Researcher: The target is the M protein trans-acting positive regulator (MGA) HTH domain-containing protein from Enterococcus.

Target sequence: MNVKGKRMMLDNLLESKVRNKVLIFMILFNNNVLHLDKMSTYLNISDVYLKYLVTELNQLLQGKARIQFQKNKHLKLIMAKNVNYLEIIHQIYGESIIL

Starting minibinder: NKLEELRKEVDRFLRRAKRLYREGKISSEELRFVMLIYDAVIALLSFIKLNSKDEDEEDKKVEKARKQVEKFVKQFEESVKSQ

The predicted pose of the binder on its target:
Amino acid sequence: MNVKGKRMMLDNLLESKVRNKVLIFMILFNNNVLHLDKMSTYLNISDVYLKYLVTELNQLLQGKARIQFQKNKHLKLIMAKNVNYLEIIHQIYGESIIL
Amino acid sequence: NKLEELRKEVDRFLRRAKRLYREGKISSEELRFVMLIYDAVIALLSFIKLNSKDEDEEDKKVEKARKQVEKFVKQFEESVKSQ
Repeated sequence: MNVKGKRMMLDNLLESKVRNKVLIFMILFNNNVLHLDKMSTYLNISDVYLKYLVTELNQLLQGKARIQFQKNKHLKLIMAKNVNYLEIIHQIYGESIIL
Repeated sequence: NKLEELRKEVDRFLRRAKRLYREGKISSEELRFVMLIYDAVIALLSFIKLNSKDEDEEDKKVEKARKQVEKFVKQFEESVKSQ
């Protein structure tokens, strides 16, 4: 099974919404601050849908992390002290999949 | 370069997780979680390459990503050993 076939199978098994939420978090963790349009263009989603996903992430991660909408359409990730990066990823994964 | 090195490390990690699944040492749920992380890391590395102005900036972002990937791999390996 080639890389493309493997990726398509993963997308069929997991919600694209979960994948996008994980990517939003990981990219912002890696960059700290990012223009919203760079994110939405990379994810190939609308700005409106990206804002919706960020809102859901903020609700899910309340107390652990928060994504702020800043001036000039920038997004900034704020993490609470001592919050485990992988715990957040696992939480995003678990919320969107009933197994 | 550092991006390619991390990409190879993540590829090896996925292959190991698939082998552990075939051997019955991890569940299908654990494999699906590893596959999600794999896909997300590959996409993150692509984003870093596309949005870094030069190799120095790229290397800094890759090393930040590497630290998180290494923590994930270590935690996964410890979980497998305790089973």

Modeller: All structures and binding outcomes here are computational estimates, and none has been measured.

Researcher: Is the binder mutation K64V likely to strengthen binding?

Modeller: No, it is predicted to weaken it. Lys64, in the binder's third helix, hydrogen-bonds to the backbone of target Phe29 and lies against Phe29 and Asn30. Valine's short side chain cannot donate that bond, which may explain why the binder settles differently, with Val64 against target Ile98. The starting design remains the running best.

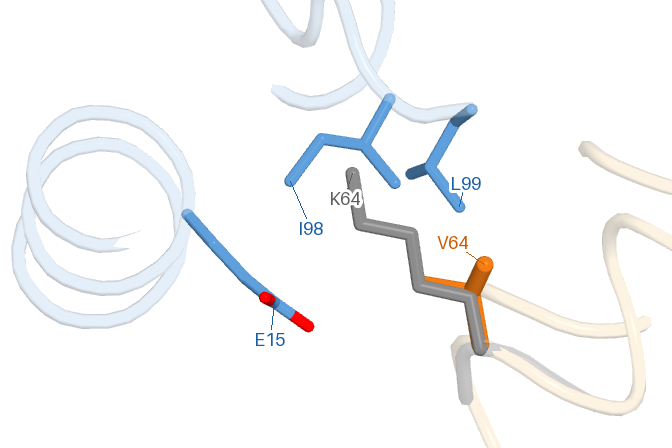
K64V near target Glu15, Ile98 and Leu99, with the old binder overlaid on the new pose, the old side chain gray, the new one orange and target residues blue. Only one of the repeated predictions is pictured each time, with dashes for its possible hydrogen bonds; the text goes by what most predictions agree on, which may be fewer bonds.

Researcher: How would you rate A65Y: helps, hurts, or neutral?

Modeller: It hurts badly in the prediction. Ala65, also in helix 3, only grazes target Asn30, and with tyrosine there the binder cannot be placed reliably. The large ring may simply have no room.

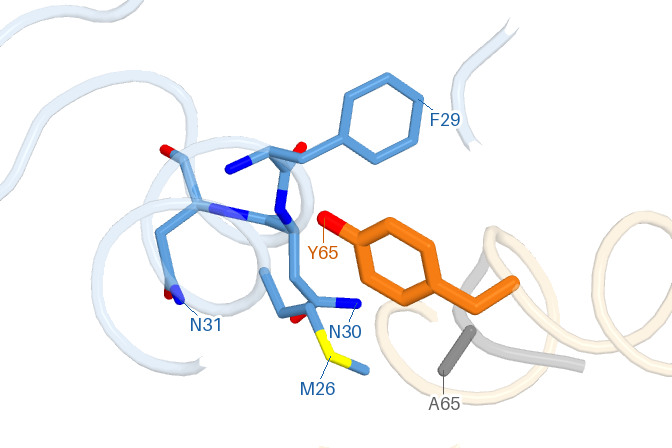
A65Y overlaid on the earlier pose, with target Met26, Phe29, Asn30 and Asn31.

Researcher: Does the F33Y variant outperform the running best at binding?

Modeller: No, it is predicted to underperform by a wide margin. Phe33, in binder helix 2, rests against target Ile89, His90 and Tyr93. The variant docks differently, with Tyr33 contacting target Lys6 and Arg7 and hydrogen-bonding to their backbone. Perhaps the added hydroxyl fits the original patch poorly or favors these other partners.

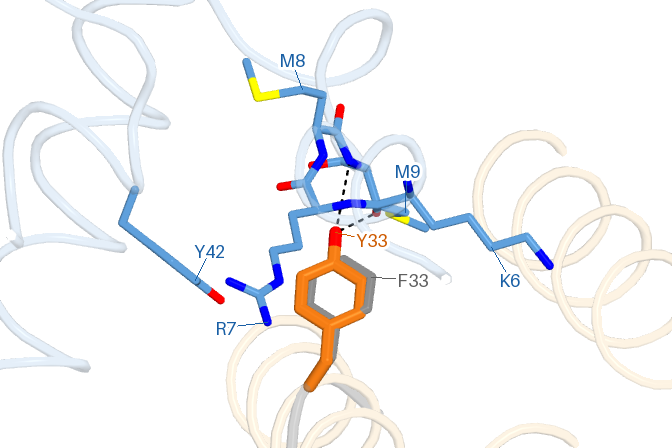
F33Y with the old binder overlaid on the new pose, showing target Lys6, Arg7, Met8, Met9 and Tyr42.

Researcher: Is F33R, at the same position, likely to strengthen binding?

Modeller: No, the prediction is about neutral. Arg33 gives up the phenylalanine's packing and merely brushes target Leu99. Binder Ile37 picks up target Tyr93, while binder Ile48 leaves target Asn30. The ring thus seems dispensable, possibly because Ile37 compensates and flexible arginine can turn aside more easily than tyrosine. The running best keeps Phe33.

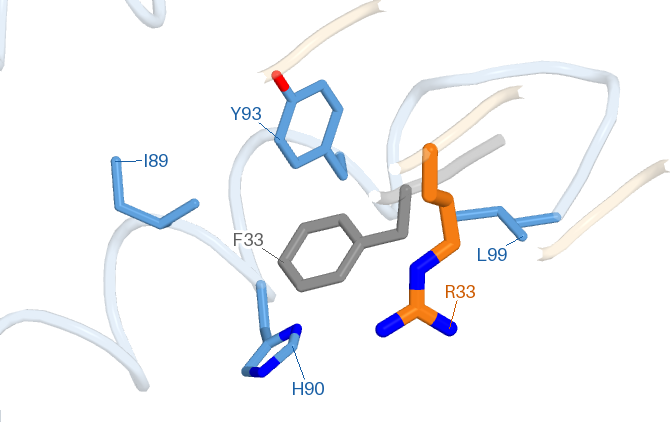
F33R with target Ile89, His90, Tyr93 and Leu99.

Researcher: Does K64H help, hurt, or make no difference?

Modeller: It hurts predicted binding. His64 still lies against target Phe29 and Asn30, but hydrogen-bonds to Asn30 instead of the Phe29 backbone. Binder Ile48 and Leu50 also lose their packing with target Asn30 and Tyr42, respectively. Valine and histidine both give up the backbone bond, suggesting that lysine's reach and terminal amine matter here.

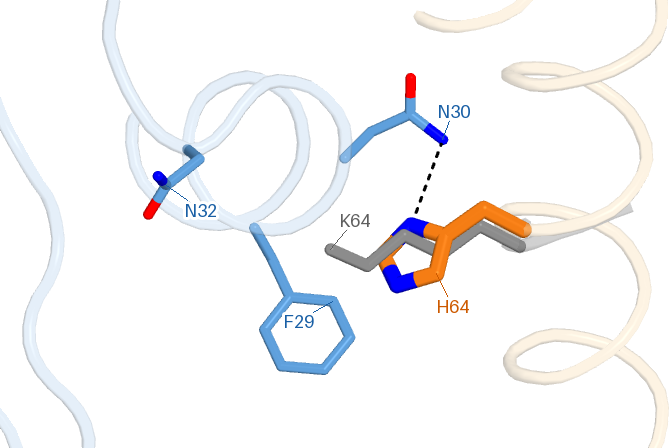
K64H with target Phe29, Asn30 and Asn32.

Researcher: Does S46V bind better than the running best?

Modeller: No, it is expected to bind far worse. Serine and valine alike only skim target Tyr42 from this helix 2 position, but binder Leu50 loses its packing against that ring. Valine branches close to the backbone and might disturb the helix locally, though the contacts hardly explain so large a drop.

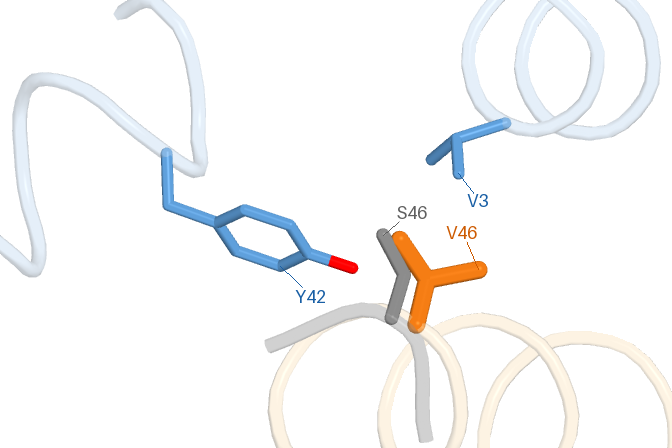
S46V with target Val3 and Tyr42.

Researcher: Are F33I, D39P and K64R together likely to strengthen binding?

Modeller: No, they are predicted to weaken it greatly. In the running best, Phe33 covers target Ile89, His90 and Tyr93, binder Asp39 forms a salt bridge with target Arg19, and binder Lys64 bonds to the backbone of target Phe29. The variant has no dependable binding arrangement. Proline within helix 2 is a plausible culprit, since it lacks the amide hydrogen for helical bonding, but this step cannot separate the mutations.

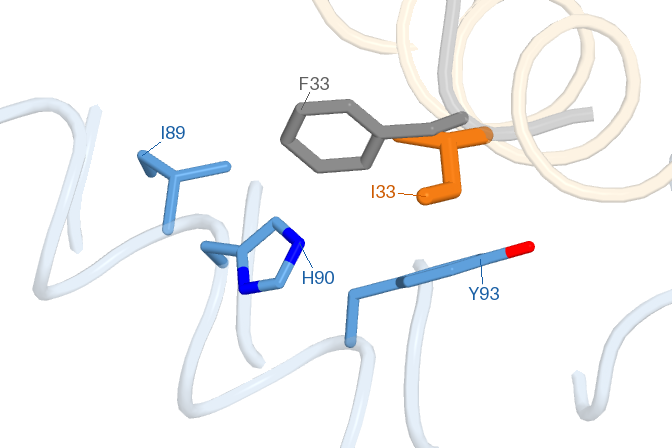
F33I overlaid on the earlier pose, with target Ile89, His90 and Tyr93.

Researcher: How does L44F rate: helpful, harmful, or neutral?

Modeller: Very harmful, as modelled. Leu44 reaches from helix 2 to target Met26, Ile27 and Asn30, in the middle of the interface. With phenylalanine, the binder's placement becomes uncertain. Both side chains are hydrophobic, so the likely problem is shape: a site that accepts leucine may be too tight for a rigid ring.

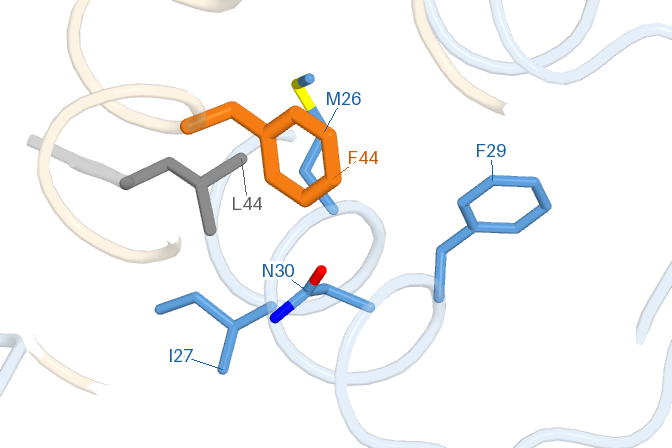
L44F with target Met26, Ile27, Phe29 and Asn30.

Researcher: Does the R32G variant outperform the running best?

Modeller: No, its computed binding is much poorer. Arg32, in helix 2, has only glancing contact with target Leu13 and Tyr93. Gly32 has no consistent partner, and the binder adopts another pose. Since little direct contact is lost, glycine's tendency to loosen helices may be responsible.

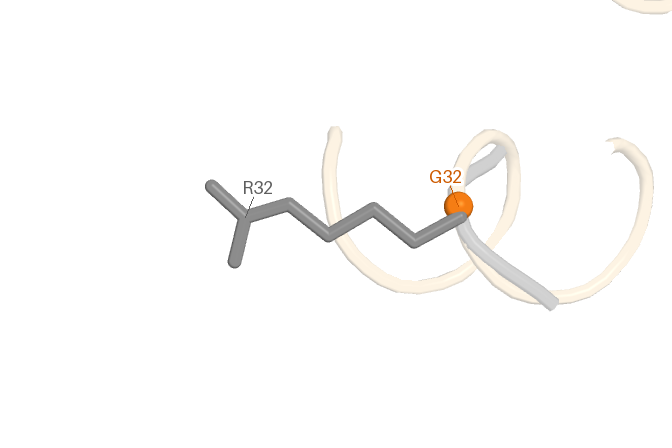
R32G with the old binder overlaid on the new pose and no target residue near enough to draw.

Researcher: Is I48L likely to improve binding?

Modeller: No, weaker binding is predicted. Ile48, in helix 2, sits against target Asn30, whereas Leu48 only brushes Asn30 and Asn31. Binder Leu50 also comes away from target Tyr42. Isoleucine and leucine are the same size, so the position of the branch probably affects the fit.

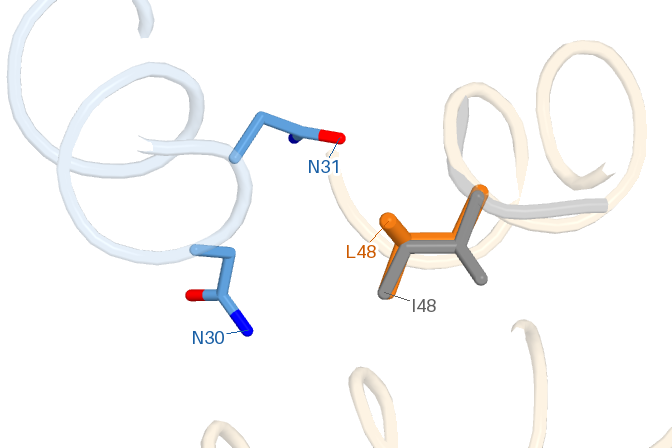
I48L with target Asn30 and Asn31.

Researcher: Do R32E, M35K and A43V together help, hurt, or change nothing?

Modeller: They hurt severely in the prediction. All lie in helix 2, where Arg32 grazes target Leu13 and Tyr93, and binder Met35 contacts target Leu10. Binder Ala43 meets target Leu23 and shares a backbone hydrogen bond with target Tyr42. No trustworthy pose emerges for the variant. Reversing a charge, putting a charge on a hydrophobic contact and adding a branched side chain could each contribute.

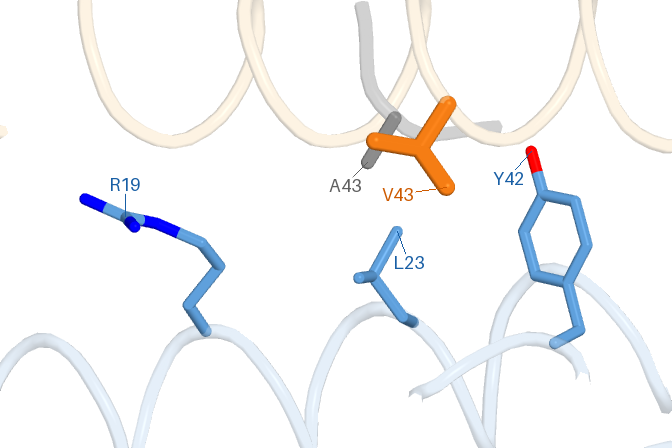
A43V with target Arg19, Leu23 and Tyr42.

Researcher: Does S46L beat the running best at binding?

Modeller: No, it is predicted to underperform. Leu46 packs against target Tyr42, which serine hardly reaches, but binder Leu50 loses that same ring, as it does with Val46. Both results suggest that a small residue here lets Leu50 sit well, so the new contact may just displace an existing one. The starting design is still the running best.

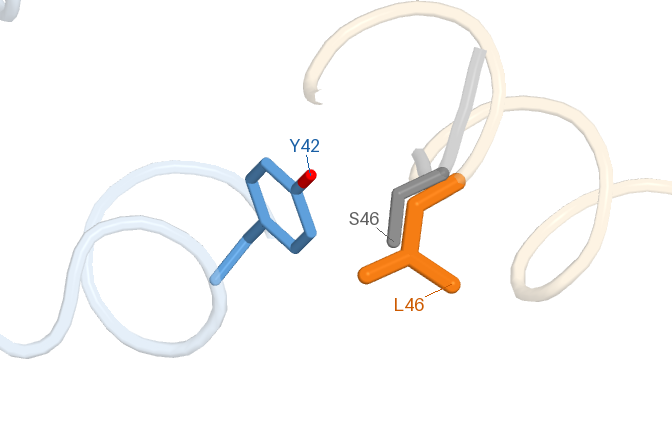
S46L with target Tyr42.

Researcher: Is N51Y likely to strengthen binding?

Modeller: Yes, stronger binding is predicted. Asn51, in helix 2, scarcely reaches target Lys38, while Tyr51 lies against both Lys38 and Tyr42. Farther away, binder Gln75 gains a hydrogen bond to target His90. The broad ring probably suits this edge of the site because it can cover lysine's hydrocarbon stem and meet another aromatic. The N51Y variant becomes the running best.

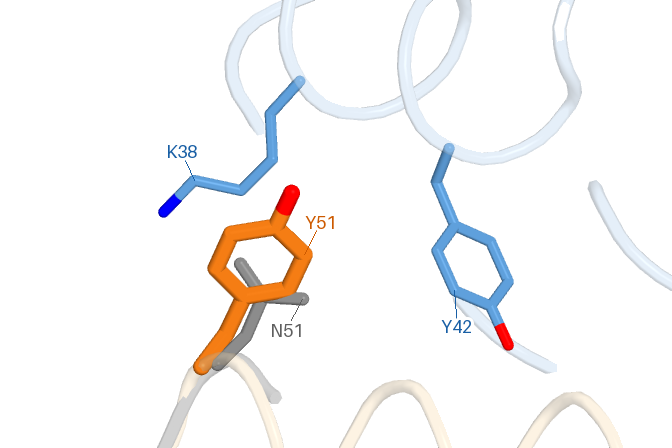
N51Y with target Lys38 and Tyr42.

Researcher: On top of that, how do R32K, D39N and A43R rate: helpful, harmful, or neutral?

Modeller: Helpful, by the prediction. In the N51Y design, binder Arg32 and Asp39 form salt bridges with target Glu15 and Arg19, respectively. Both bridges disappear: Lys32 just grazes target Tyr93, and Asn39 target Arg19. Binder Arg43 keeps alanine's packing with target Leu23 and the backbone bond to target Tyr42, while binder Lys64 slips off target Asn30.

These contacts do not explain the gain, and no single mutation can take the credit, but the salt bridges appear dispensable in this combination. All three mutations join the running best.

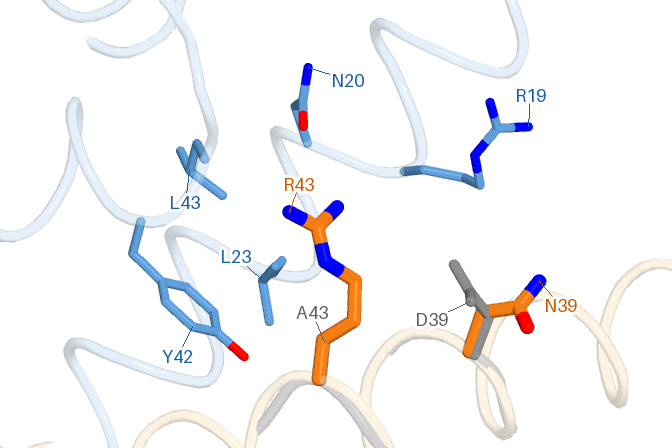
A43R and D39N with target Arg19, Asn20, Leu23, Tyr42 and Leu43.

Researcher: Does adding Q68N outperform that design?

Modeller: No, it is expected to bind less well. Asn68, in helix 3, retains glutamine's contacts with target Phe29 and Tyr85. However, binder Lys71 loses target Leu86, and binder Gln75 loses its packing and hydrogen bond with target His90. Binder Ile37 and Lys64 regain target Ile89 and Asn30, respectively, apparently without making up the difference. The shorter side chain may shift how helix 3 rests on the target. Gln68 stays.

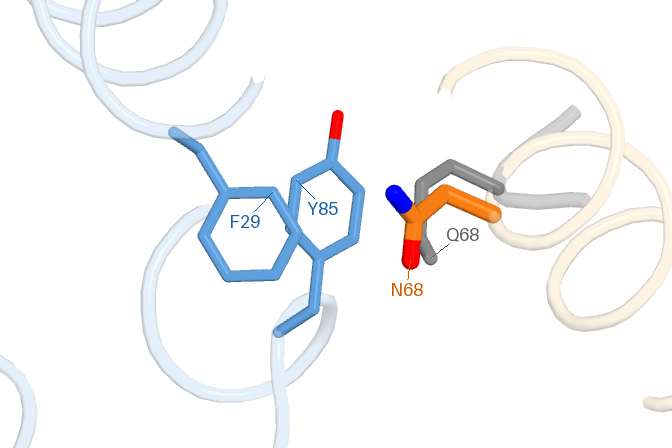
Q68N with target Phe29 and Tyr85.

Researcher: Are E29R, F33L and R43G together likely to strengthen binding?

Modeller: No, they are predicted to be roughly neutral. In binder helix 2, Arg29 keeps glutamate's backbone hydrogen bond with target Tyr93 and adds packing against Tyr93 and Ile97. Binder Leu33 holds target Tyr93 but not Ile89 or His90. Binder Gly43 keeps the backbone bond to target Tyr42 but loses Leu23.

Elsewhere, binder Ile37, Ala40 and Val41 gain target Ile89, Val22 and Met26, respectively, while binder Lys71 and Gln75 lose packing with target Leu86 and His90. The gains and losses may cancel, and these mutations are not carried forward.

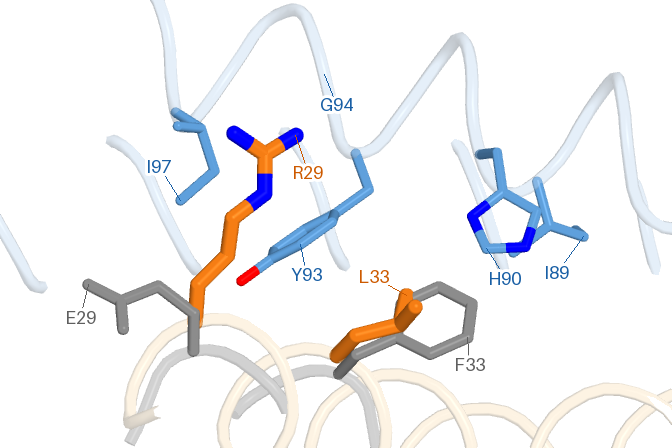
F33L and E29R with target Ile89, His90, Tyr93, Gly94 and Ile97.

Researcher: Which design is best overall?

Modeller: The one carrying R32K, D39N, A43R and N51Y. Its interface is modelled with confidence, and its predicted binding is far better than the starting design's.

Final sequence: NKLEELRKEVDRFLRRAKRLYREGKISSEELKFVMLIYNAVIRLLSFIKLYSKDEDEEDKKVEKARKQVEKFVKQFEESVKSQ

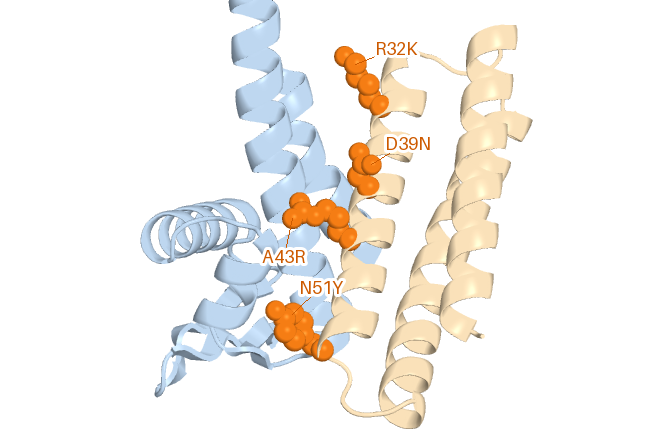
The whole final complex, with the target pale blue, the binder pale orange and side chains that differ from the start as orange spheres.

Researcher: What does this target want from a binder?

Modeller: The predictions favor a closely fitted, largely hydrophobic face on helix 2. Binder Leu36, Ala40 and Leu44 follow the target helix from Val18 to Asn30, and binder Phe33 covers target Ile89, His90 and Tyr93. Binder Phe47, Leu50 and Tyr51 gather around target Lys38 and Tyr42, where tyrosine at 51 is the only improvement traced to a single mutation.

On helix 3, they favor long polar side chains: Lys64 to reach the backbone of target Phe29, and Gln68 against target Phe29 and Tyr85. Binder Lys61 bonds to target Asn30 and Asn31, while binder Lys71, Phe72 and Gln75 cover the target patch from Tyr85 to His90, though no step tests those positions.

Binder position 33 tolerates arginine, and leucine in combination, but not tyrosine. Position 43 keeps its backbone bond with alanine, arginine or glycine. The predictions disfavor aromatic rings at 44 and 65, valine or leucine at 46, leucine at 48, glycine at 32 and probably proline at 39. Several weaker variants also separate binder Leu50 from target Tyr42, so that contact looks worth preserving.